# Designing a minibinder against a thioesterase domain: a worked interface

The target is a thioesterase domain-containing protein; the sequence shown may be one domain of it.

Target sequence: MSTLAIESEFCLDQGFELVDHGEGWTTLACYVRARHANRHGNAHGGLLAALLDTSMGMAVRTSGRVDNLGTASLTVNYLKPARGRIAVHARVRRCGRTLAFCEAEARNGDDDVVATASAVFAVAPGAV

Starting binder sequence, 73 residues: HETVDEAFRRVRTPDELREAKREMNPFAFVALVLRLAATGEGRKLLRSARKELEREQPEDDEDFLALVKYVLN

Here is the predicted structure of the unmutated complex.
């Protein structure tokens, strides 16, 4: 199995980094910059959604047993304004043959939860 | 091939929902189930389907049961 890495140019352009991972989980981070901000100076909801989605999708890939075909559903709850360094902790709740189910939390530098998410991914039995 | 809108209008019983699971790609089926979960009638259908799946415990429908539980929570 190849080393787990962020491959999407969109995600790399935003400065997403893979901080750590293990079987069924990932931690990603992003530093919120002016280009990520909404009109109030806080992270755009779409940026947080992308970080959460990427984190959960990569968590699915950590098993090596399935190919992640893409996000079928993403739900995000925004709890606090997000600024500075945001870390996302994602985990797989269940990975079956055709669907995977994940959860994630985004936290700021003060360890406050700024957003939560859940997602369903379409998967296929893995080649690797 | 049947669209999510067409399936949403057609599917009214747990057996029809199980057939949709077998016939639709996983993205479309998730969209169908979520759309059902957004209505009172659809939620009643999903609860009925959950009850049947839990009673029968079919091996090929584990992802289906997981999805139904996910959207009802």

## The site

The binder lies on target strands containing Leu69 to Ser73, Arg94, Leu99, Phe101, Ser118 to Val120 and Ala122, and on the loop Gly96 to Thr98. The site is mostly nonpolar, with positive charge at Arg94 and Arg97. In the starting model, binder helix 3 brings Pro26, Phe27 and Val30 to the nonpolar strands. Helix 5 brings Glu62 and Asp63 to Arg94, and Ala66, Leu67 and Tyr70 to the area around Phe101.

Each effect on binding is a computed judgement, drawn from how a structure prediction model scored the interface; the structures are models too, and nothing here was measured. Each mutant is compared with the reference, the best design so far, and takes its place only if predicted to bind better.

## Helix 5 over Arg94 and Phe101

Problem: Does the p.Tyr70Leu variant, in helix 5, enhance binding of the binder to the target?

Solution: No, it is predicted to reduce binding. Tyr70 packs on the target's Phe101, Ser118 and Val120 and hydrogen-bonds to Ser118. Leu70 keeps only the Phe101 contact, and the salt bridge from binder Asp63 to target Arg94 also disappears. A likely reason is that leucine is smaller and has no hydroxyl to offer Ser118.

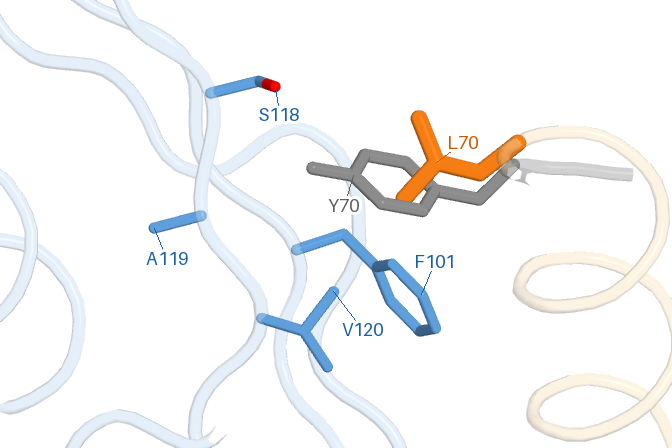
Close-up of p.Tyr70Leu, with the old side chain in gray, the new one in orange and target residues Phe101, Ser118, Ala119 and Val120 in blue. These views use one predicted model apiece and draw its polar contacts as dashes; a bond that most other predictions lack is treated as absent in the text.

Problem: Would p.Glu62Ala, also in helix 5, make the binder better?

Solution: Probably not; the prediction looks unchanged. Glu62 forms a salt bridge with target Arg94, while Ala62 only grazes it. Binder Asp63 still pairs with the same arginine, which may be why losing one negative charge costs so little.

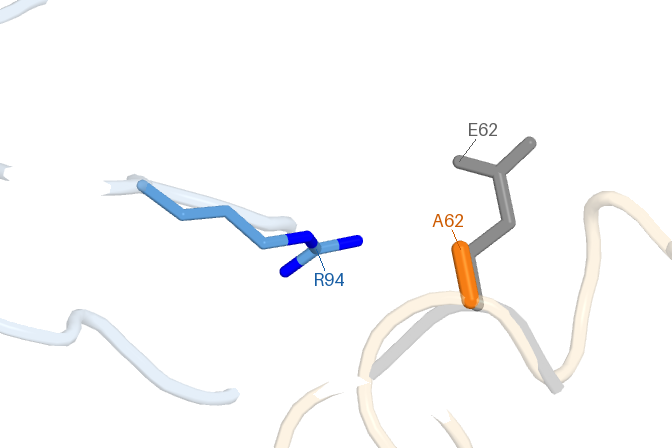
Close-up of p.Glu62Ala beside target Arg94.

Problem: Evaluate the effect of p.Leu67Tyr, one turn along helix 5, on the affinity of the binder for the target.

Solution: Predicted affinity decreases sharply. Leu67 packs on the target's Leu99 and Phe101. With Tyr67 the model no longer places the binder reliably, so there are no new contacts to compare. Tyrosine is bulkier and more polar than leucine, and probably suits this nonpolar spot poorly.

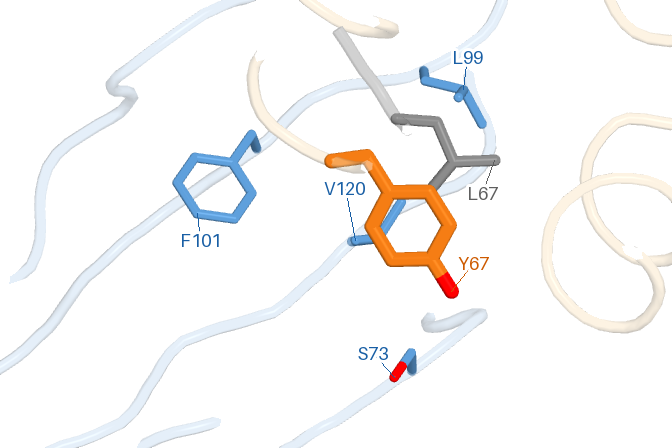
Close-up of p.Leu67Tyr with target residues Ser73, Leu99, Phe101 and Val120.

## Ser73 and the loop before helix 5

Problem: Would p.Leu34Glu in helix 3, together with p.Pro58Arg in the loop before helix 5, hurt how this binder sticks to the target?

Solution: No, the pair is actually predicted to help, and this mutant becomes the reference. Leu34 hardly meets target Ser73, whereas Glu34 hydrogen-bonds to it; a polar side chain plausibly suits serine better than a greasy one. Residue 58 has no steady target contact before or after. The replacements came together, so the gain cannot be assigned to either.

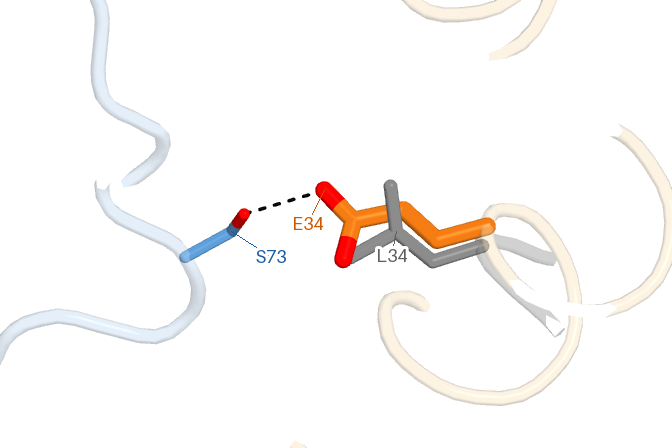
Close-up of p.Leu34Glu beside target Ser73.

Problem: Is the pair p.Gln57Arg, in the same loop, and p.Glu62Ala, in helix 5, an upgrade over the running best for binding?

Solution: No, it is a predicted sideways move, and the reference stays. In this reference, residue 62 is modelled with its backbone hydrogen-bonded to target Arg94, and Ala62 keeps that bond. This fits the flat result, since a backbone bond need not depend on the side chain. Neither Gln57 nor Arg57 holds a steady target contact.

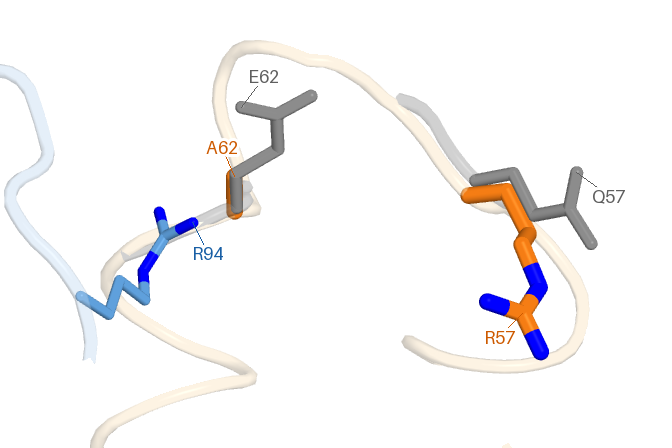
Close-up of p.Glu62Ala and p.Gln57Arg with target Arg94.

## Ser118 and the arginine contacts

Problem: I would like to ask, if you don't mind, whether p.Tyr70Phe is bad news for the binding of the binder.

Solution: Yes, it is predicted to be bad news. Phe70 still packs on the target's Phe101, Ser118 and Val120, but the hydrogen bond to Ser118 is gone. Because this replacement removes only a hydroxyl, that group probably matters in its own right, beyond the aromatic ring.

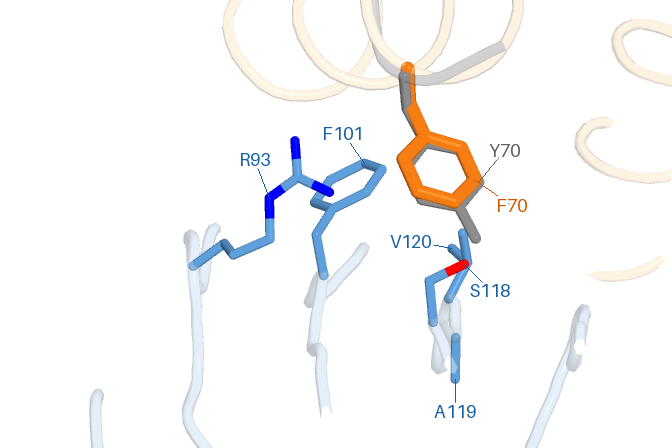
Close-up of p.Tyr70Phe with target residues Arg93, Phe101, Ser118, Ala119 and Val120.

Problem: Does the p.Glu62Leu and p.Asp63Thr variant, with two neighbours in helix 5 replaced, enhance binding of the binder to the target?

Solution: No, it is predicted to reduce binding greatly. Asp63 forms a salt bridge with target Arg94, packs on Gly96 and Leu99, and hydrogen-bonds to Thr98 and to the backbone of Arg97, Thr98 and Leu99. Glu62 adds its backbone bond to Arg94. The mutant has no reliably modelled position. Losing both negative charges near Arg94 is a plausible cause, though the pair does not show which residue matters more.

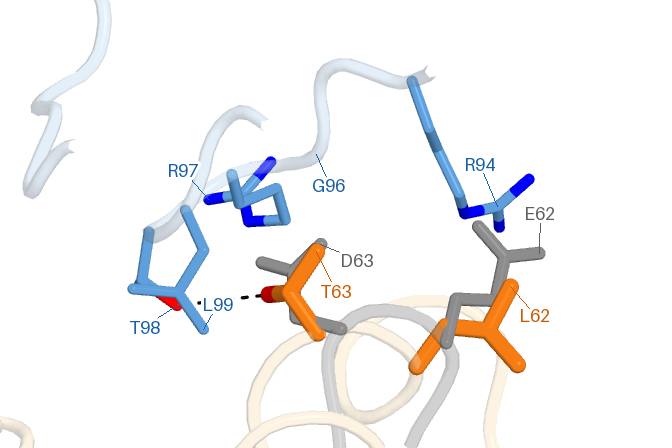
Close-up of p.Asp63Thr and p.Glu62Leu with target residues Arg94, Gly96, Arg97, Thr98 and Leu99.

## Ser73 and the Arg97 to Leu99 edge

Problem: Would p.Glu34Tyr, in helix 3, make the binder better?

Solution: Probably not; it looks much worse in the prediction. Yet Tyr34 keeps the hydrogen bond to target Ser73 and even packs against it. The local contacts do not explain this result.

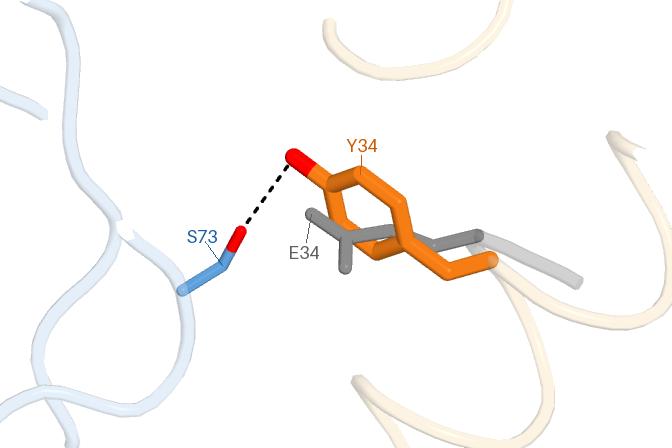
Close-up of p.Glu34Tyr beside target Ser73.

Problem: Evaluate the effect of p.Lys21Trp, in helix 2, on the affinity of the binder for the target.

Solution: Predicted affinity increases, and this mutant becomes the reference. Lys21 has no steady target contact; Trp21 packs on the target's Thr98 and Leu99. Nearby, binder Pro26 and Asp63 now pack on Thr98 and Asp60 forms a salt bridge with Arg97, while Asp63 gives up its hydrogen bond to Thr98. The broad aromatic side chain probably covers this edge in a way lysine does not.

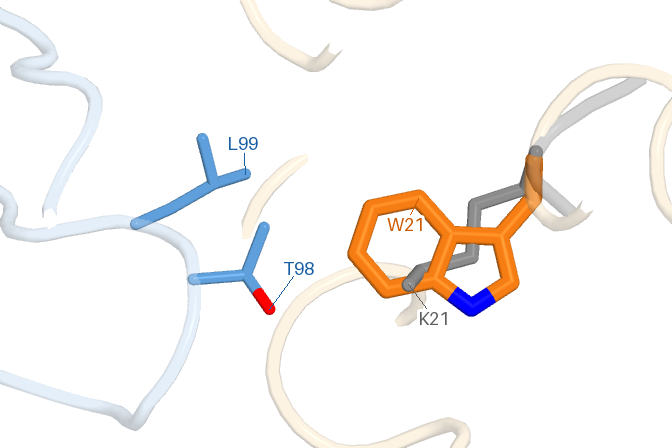
Close-up of p.Lys21Trp with target residues Thr98 and Leu99.

Problem: Would p.Asp60Tyr, near the start of helix 5, hurt how this binder sticks to the target?

Solution: No, there is likely no real effect. The salt bridge between Asp60 and target Arg97 vanishes, and Tyr60 finds no steady contact of its own. Binder Asp63 also stops packing on Thr98. The Arg97 salt bridge therefore seems to contribute little to the prediction.

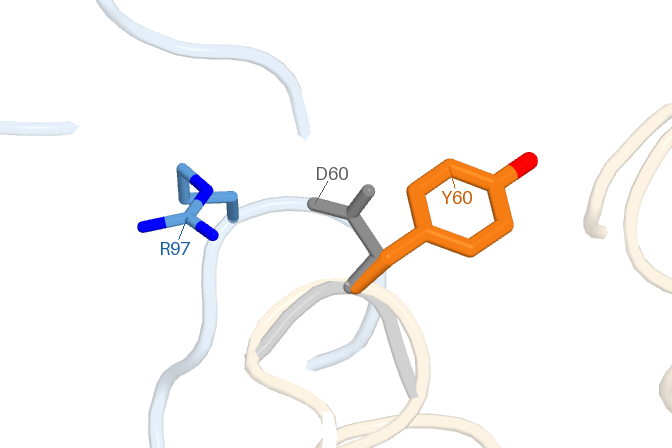
Close-up of p.Asp60Tyr beside target Arg97.

Problem: Is the pair p.Asp60Gln and p.Asp63Gln, both in helix 5, an upgrade over the running best for binding?

Solution: No, it is a large predicted downgrade. Asp60 loses its salt bridge with target Arg97. Asp63 loses its salt bridge with Arg94, its packing on Gly96, Thr98 and Leu99, and its hydrogen bonds to the backbone of Arg97, Thr98 and Leu99. Neither glutamine makes a steady contact. Glutamine is neutral, so it cannot replace a salt bridge. Since Tyr60 was tolerated, suspicion leans towards position 63, without proof from this pair.

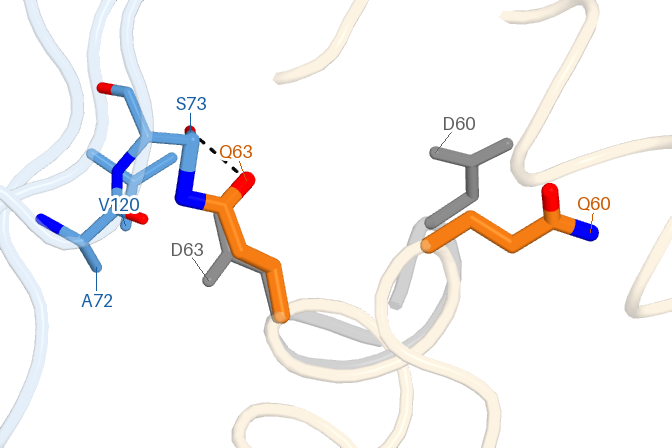
Close-up of p.Asp63Gln and p.Asp60Gln, the old binder laid onto the new pose, with target residues Ala72, Ser73 and Val120.

## The nonpolar strands and their charged border

Problem: I would like to ask, if you don't mind, whether p.Phe27Asp in helix 3 with p.Glu59Pro in helix 5 is bad news for the binding of the binder.

Solution: Yes, it is predicted to be very bad news. Phe27 packs on the target's Leu69, Gly70, Thr71, Ala72 and Ala122, while Glu59 only brushes Arg97. The mutant cannot be placed with confidence. A charged aspartate is probably a poor match for such a nonpolar patch, but the two replacements are not separated here.

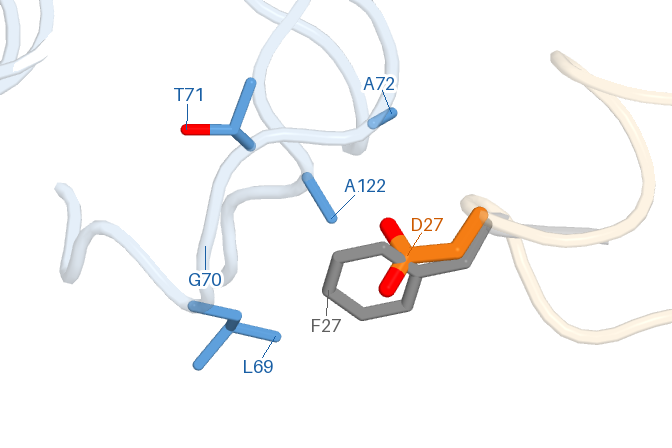
Close-up of p.Phe27Asp with target residues Leu69, Gly70, Thr71, Ala72 and Ala122.

Problem: Does the p.Glu59Leu and p.Glu62Gln variant, both in helix 5, enhance binding of the binder to the target?

Solution: No, predicted binding is unaltered. Leu59 loses the light touch on target Arg97, and Gln62 swaps a salt bridge with Arg94 for a glancing contact. The Asp60 to Arg97 salt bridge and the packing of Asp63 on Thr98 go too. Asp63 keeps its own salt bridge with Arg94, which may be enough.

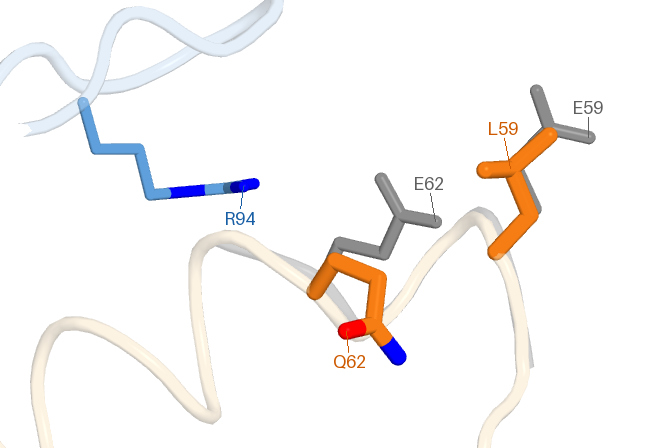
Close-up of p.Glu62Gln and p.Glu59Leu with target Arg94.

Problem: Would p.Glu34Tyr in helix 3 plus p.Leu67Gln in helix 5 make the binder better?

Solution: Probably not; it looks far worse in the prediction. Tyr34 again bonds to and packs on target Ser73, and Gln67 still packs on Leu99 and Phe101. Only the Asp60 to Arg97 salt bridge is lost, so the contacts explain little. Tyr34 alone already brought a large predicted loss, which leaves the share of Gln67 unknown.

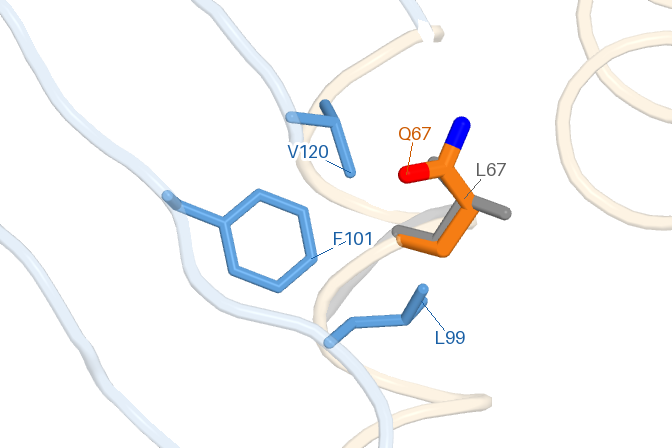
Close-up of p.Leu67Gln with target residues Leu99, Phe101 and Val120.

Problem: Evaluate the effect of p.Glu59Gln with p.Leu67Lys, both in helix 5, on the affinity of the binder for the target.

Solution: Predicted affinity decreases strongly. Lys67 still packs on target Phe101 but loses Leu99, and Gln59 loses the faint touch on Arg97. A charged lysine probably sits badly where a nonpolar side chain was, though this pair alone cannot assign the blame.

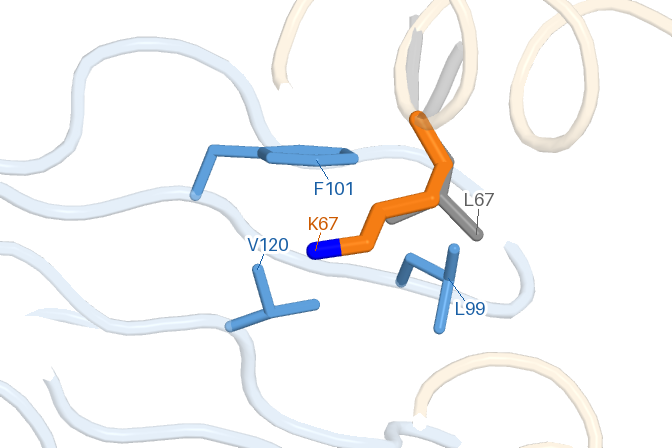
Close-up of p.Leu67Lys with target residues Leu99, Phe101 and Val120.

## Both helices at the Thr98 edge

Problem: Would p.Pro26Asn in helix 3 with p.Glu62Lys in helix 5 hurt how this binder sticks to the target?

Solution: Yes, it is predicted to hurt. Pro26 packs on the target's Thr98 and Ala122; Asn26 instead hydrogen-bonds to the backbone of Thr98 and packs on Leu99. Lys62 merely skims Arg94, where Glu62 had a salt bridge. Trp21 and Asp63 stop packing on Thr98, though Asp63 gains a hydrogen bond to it. Placing lysine near arginine sets like charges together, a possible cause, but the pair leaves the blame open.

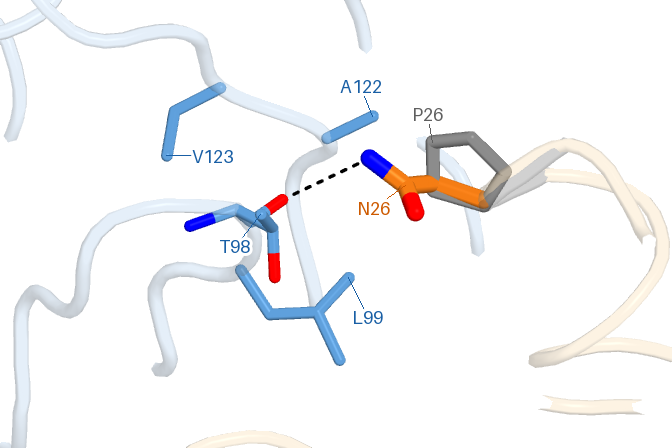
Close-up of p.Pro26Asn with target residues Thr98, Leu99, Ala122 and Val123.

Problem: Is p.Glu59Gln, now on its own, an upgrade over the running best for binding?

Solution: No, it is a predicted sideways move. The brush with target Arg97 goes, as do the Asp60 to Arg97 salt bridge and the packing of Asp63 on Thr98. These contacts apparently add little. The result also shifts suspicion in the earlier pair with Lys67 towards the lysine.

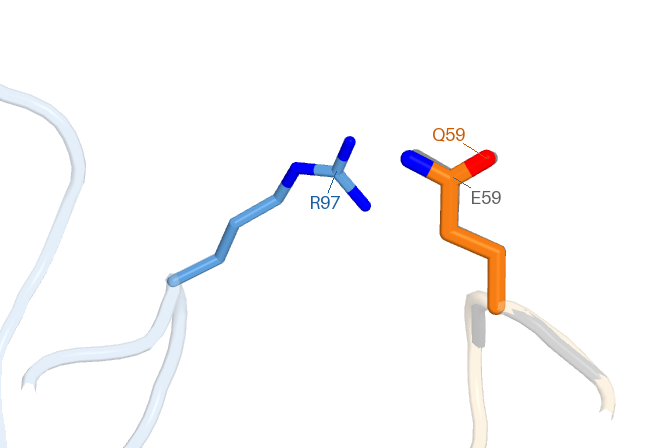
Close-up of p.Glu59Gln beside target Arg97.

Problem: I would like to ask, if you don't mind, whether p.Phe27Gln in helix 3 with p.Ala66Thr in helix 5 is bad news for the binding of the binder.

Solution: Yes, it is predicted to be very bad news. Gln27 hydrogen-bonds to the backbone of target Thr71 and packs on Ala72 and Ala122, but no longer packs on Leu69, Gly70 or Thr71. Thr66 keeps the contacts of Ala66 with Arg94 and Phe101. Elsewhere, Pro26 leaves Ala122, Asp60 loses Arg97 and Asp63 leaves Thr98. A polar glutamine probably cannot replace the phenylalanine ring, though Thr66 may contribute.

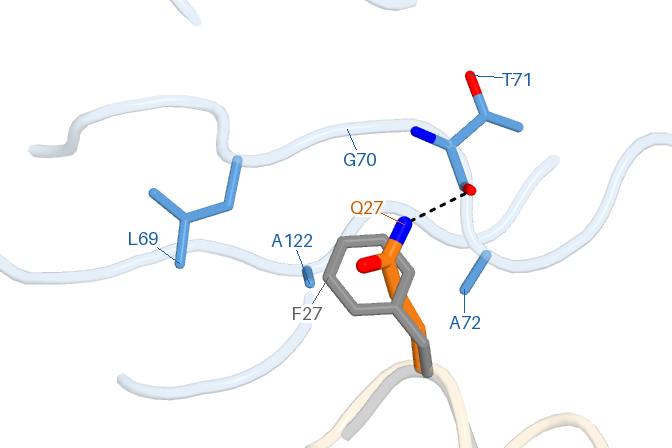
Close-up of p.Phe27Gln with target residues Leu69, Gly70, Thr71, Ala72 and Ala122.

Problem: Does the p.Asp63Ala variant, in helix 5, enhance binding of the binder to the target?

Solution: No, it is predicted to reduce binding greatly. Asp63 holds the salt bridge with target Arg94, the packing on Gly96, Thr98 and Leu99, and the hydrogen bonds to the backbone of Arg97, Thr98 and Leu99. The mutant has no dependable placement. Alanine has neither the charge nor the polar group for these bonds, and here position 63 is tested alone.

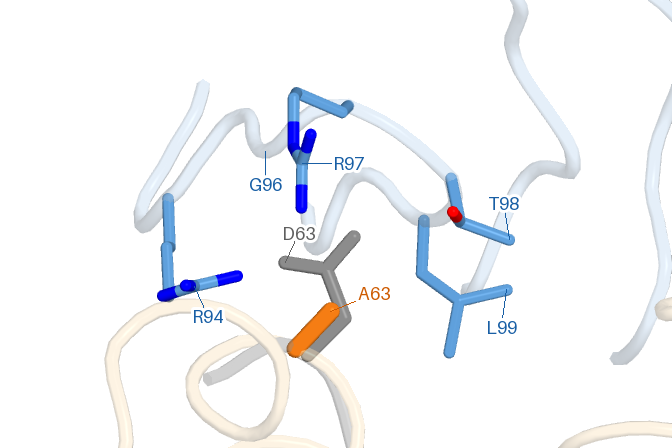
Close-up of p.Asp63Ala, the variant laid onto the earlier design's pose, with target residues Arg94, Gly96, Arg97, Thr98 and Leu99.

## The resulting design

The overall best is the reference carrying p.Lys21Trp, p.Leu34Glu and p.Pro58Arg. It is predicted to bind far better than the starting design, with a confidently modelled interface.

Final binder sequence: HETVDEAFRRVRTPDELREAWREMNPFAFVALVERLAATGEGRKLLRSARKELEREQREDDEDFLALVKYVLN

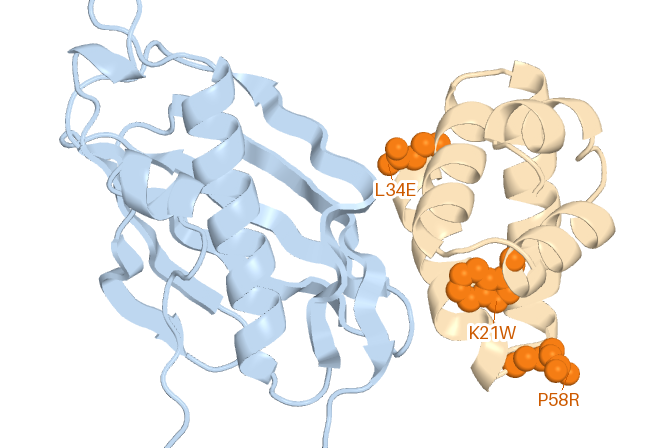
The whole final complex, with the target in pale blue, the binder in pale orange and the side chains that differ from the start as orange spheres.

## What this site asks of a binder

The predictions favor an aspartate at binder position 63, facing target Arg94 and the Gly96 to Leu99 stretch. Alanine alone is enough to cause a large predicted loss. Position 70 favors tyrosine: the ring packs around Phe101, and the hydroxyl reaches Ser118.

Position 67 favors leucine against Leu99 and Phe101. Tyrosine fails there alone; lysine and glutamine fail only in pairs, with lysine the more suspect. Position 27 favors a large nonpolar ring over Leu69 to Ala72 and Ala122, although both polar replacements came with a partner. Position 21 favors tryptophan over lysine, against Thr98 and Leu99.

At position 34, glutamate beside Ser73 is favored over tyrosine, for reasons the contacts do not show; its advantage over leucine was seen only together with Arg58. Proline at 26 looks sensible but was never tested alone.

Positions 59, 60 and 62 are more forgiving. Several neutral side chains are tolerated there, so their salt bridges look secondary. Lysine at 62 is best avoided as a precaution, since it was tested only with Asn26. Above all, the predictions favor keeping Asp63 and the nonpolar contacts before adjusting the charged border.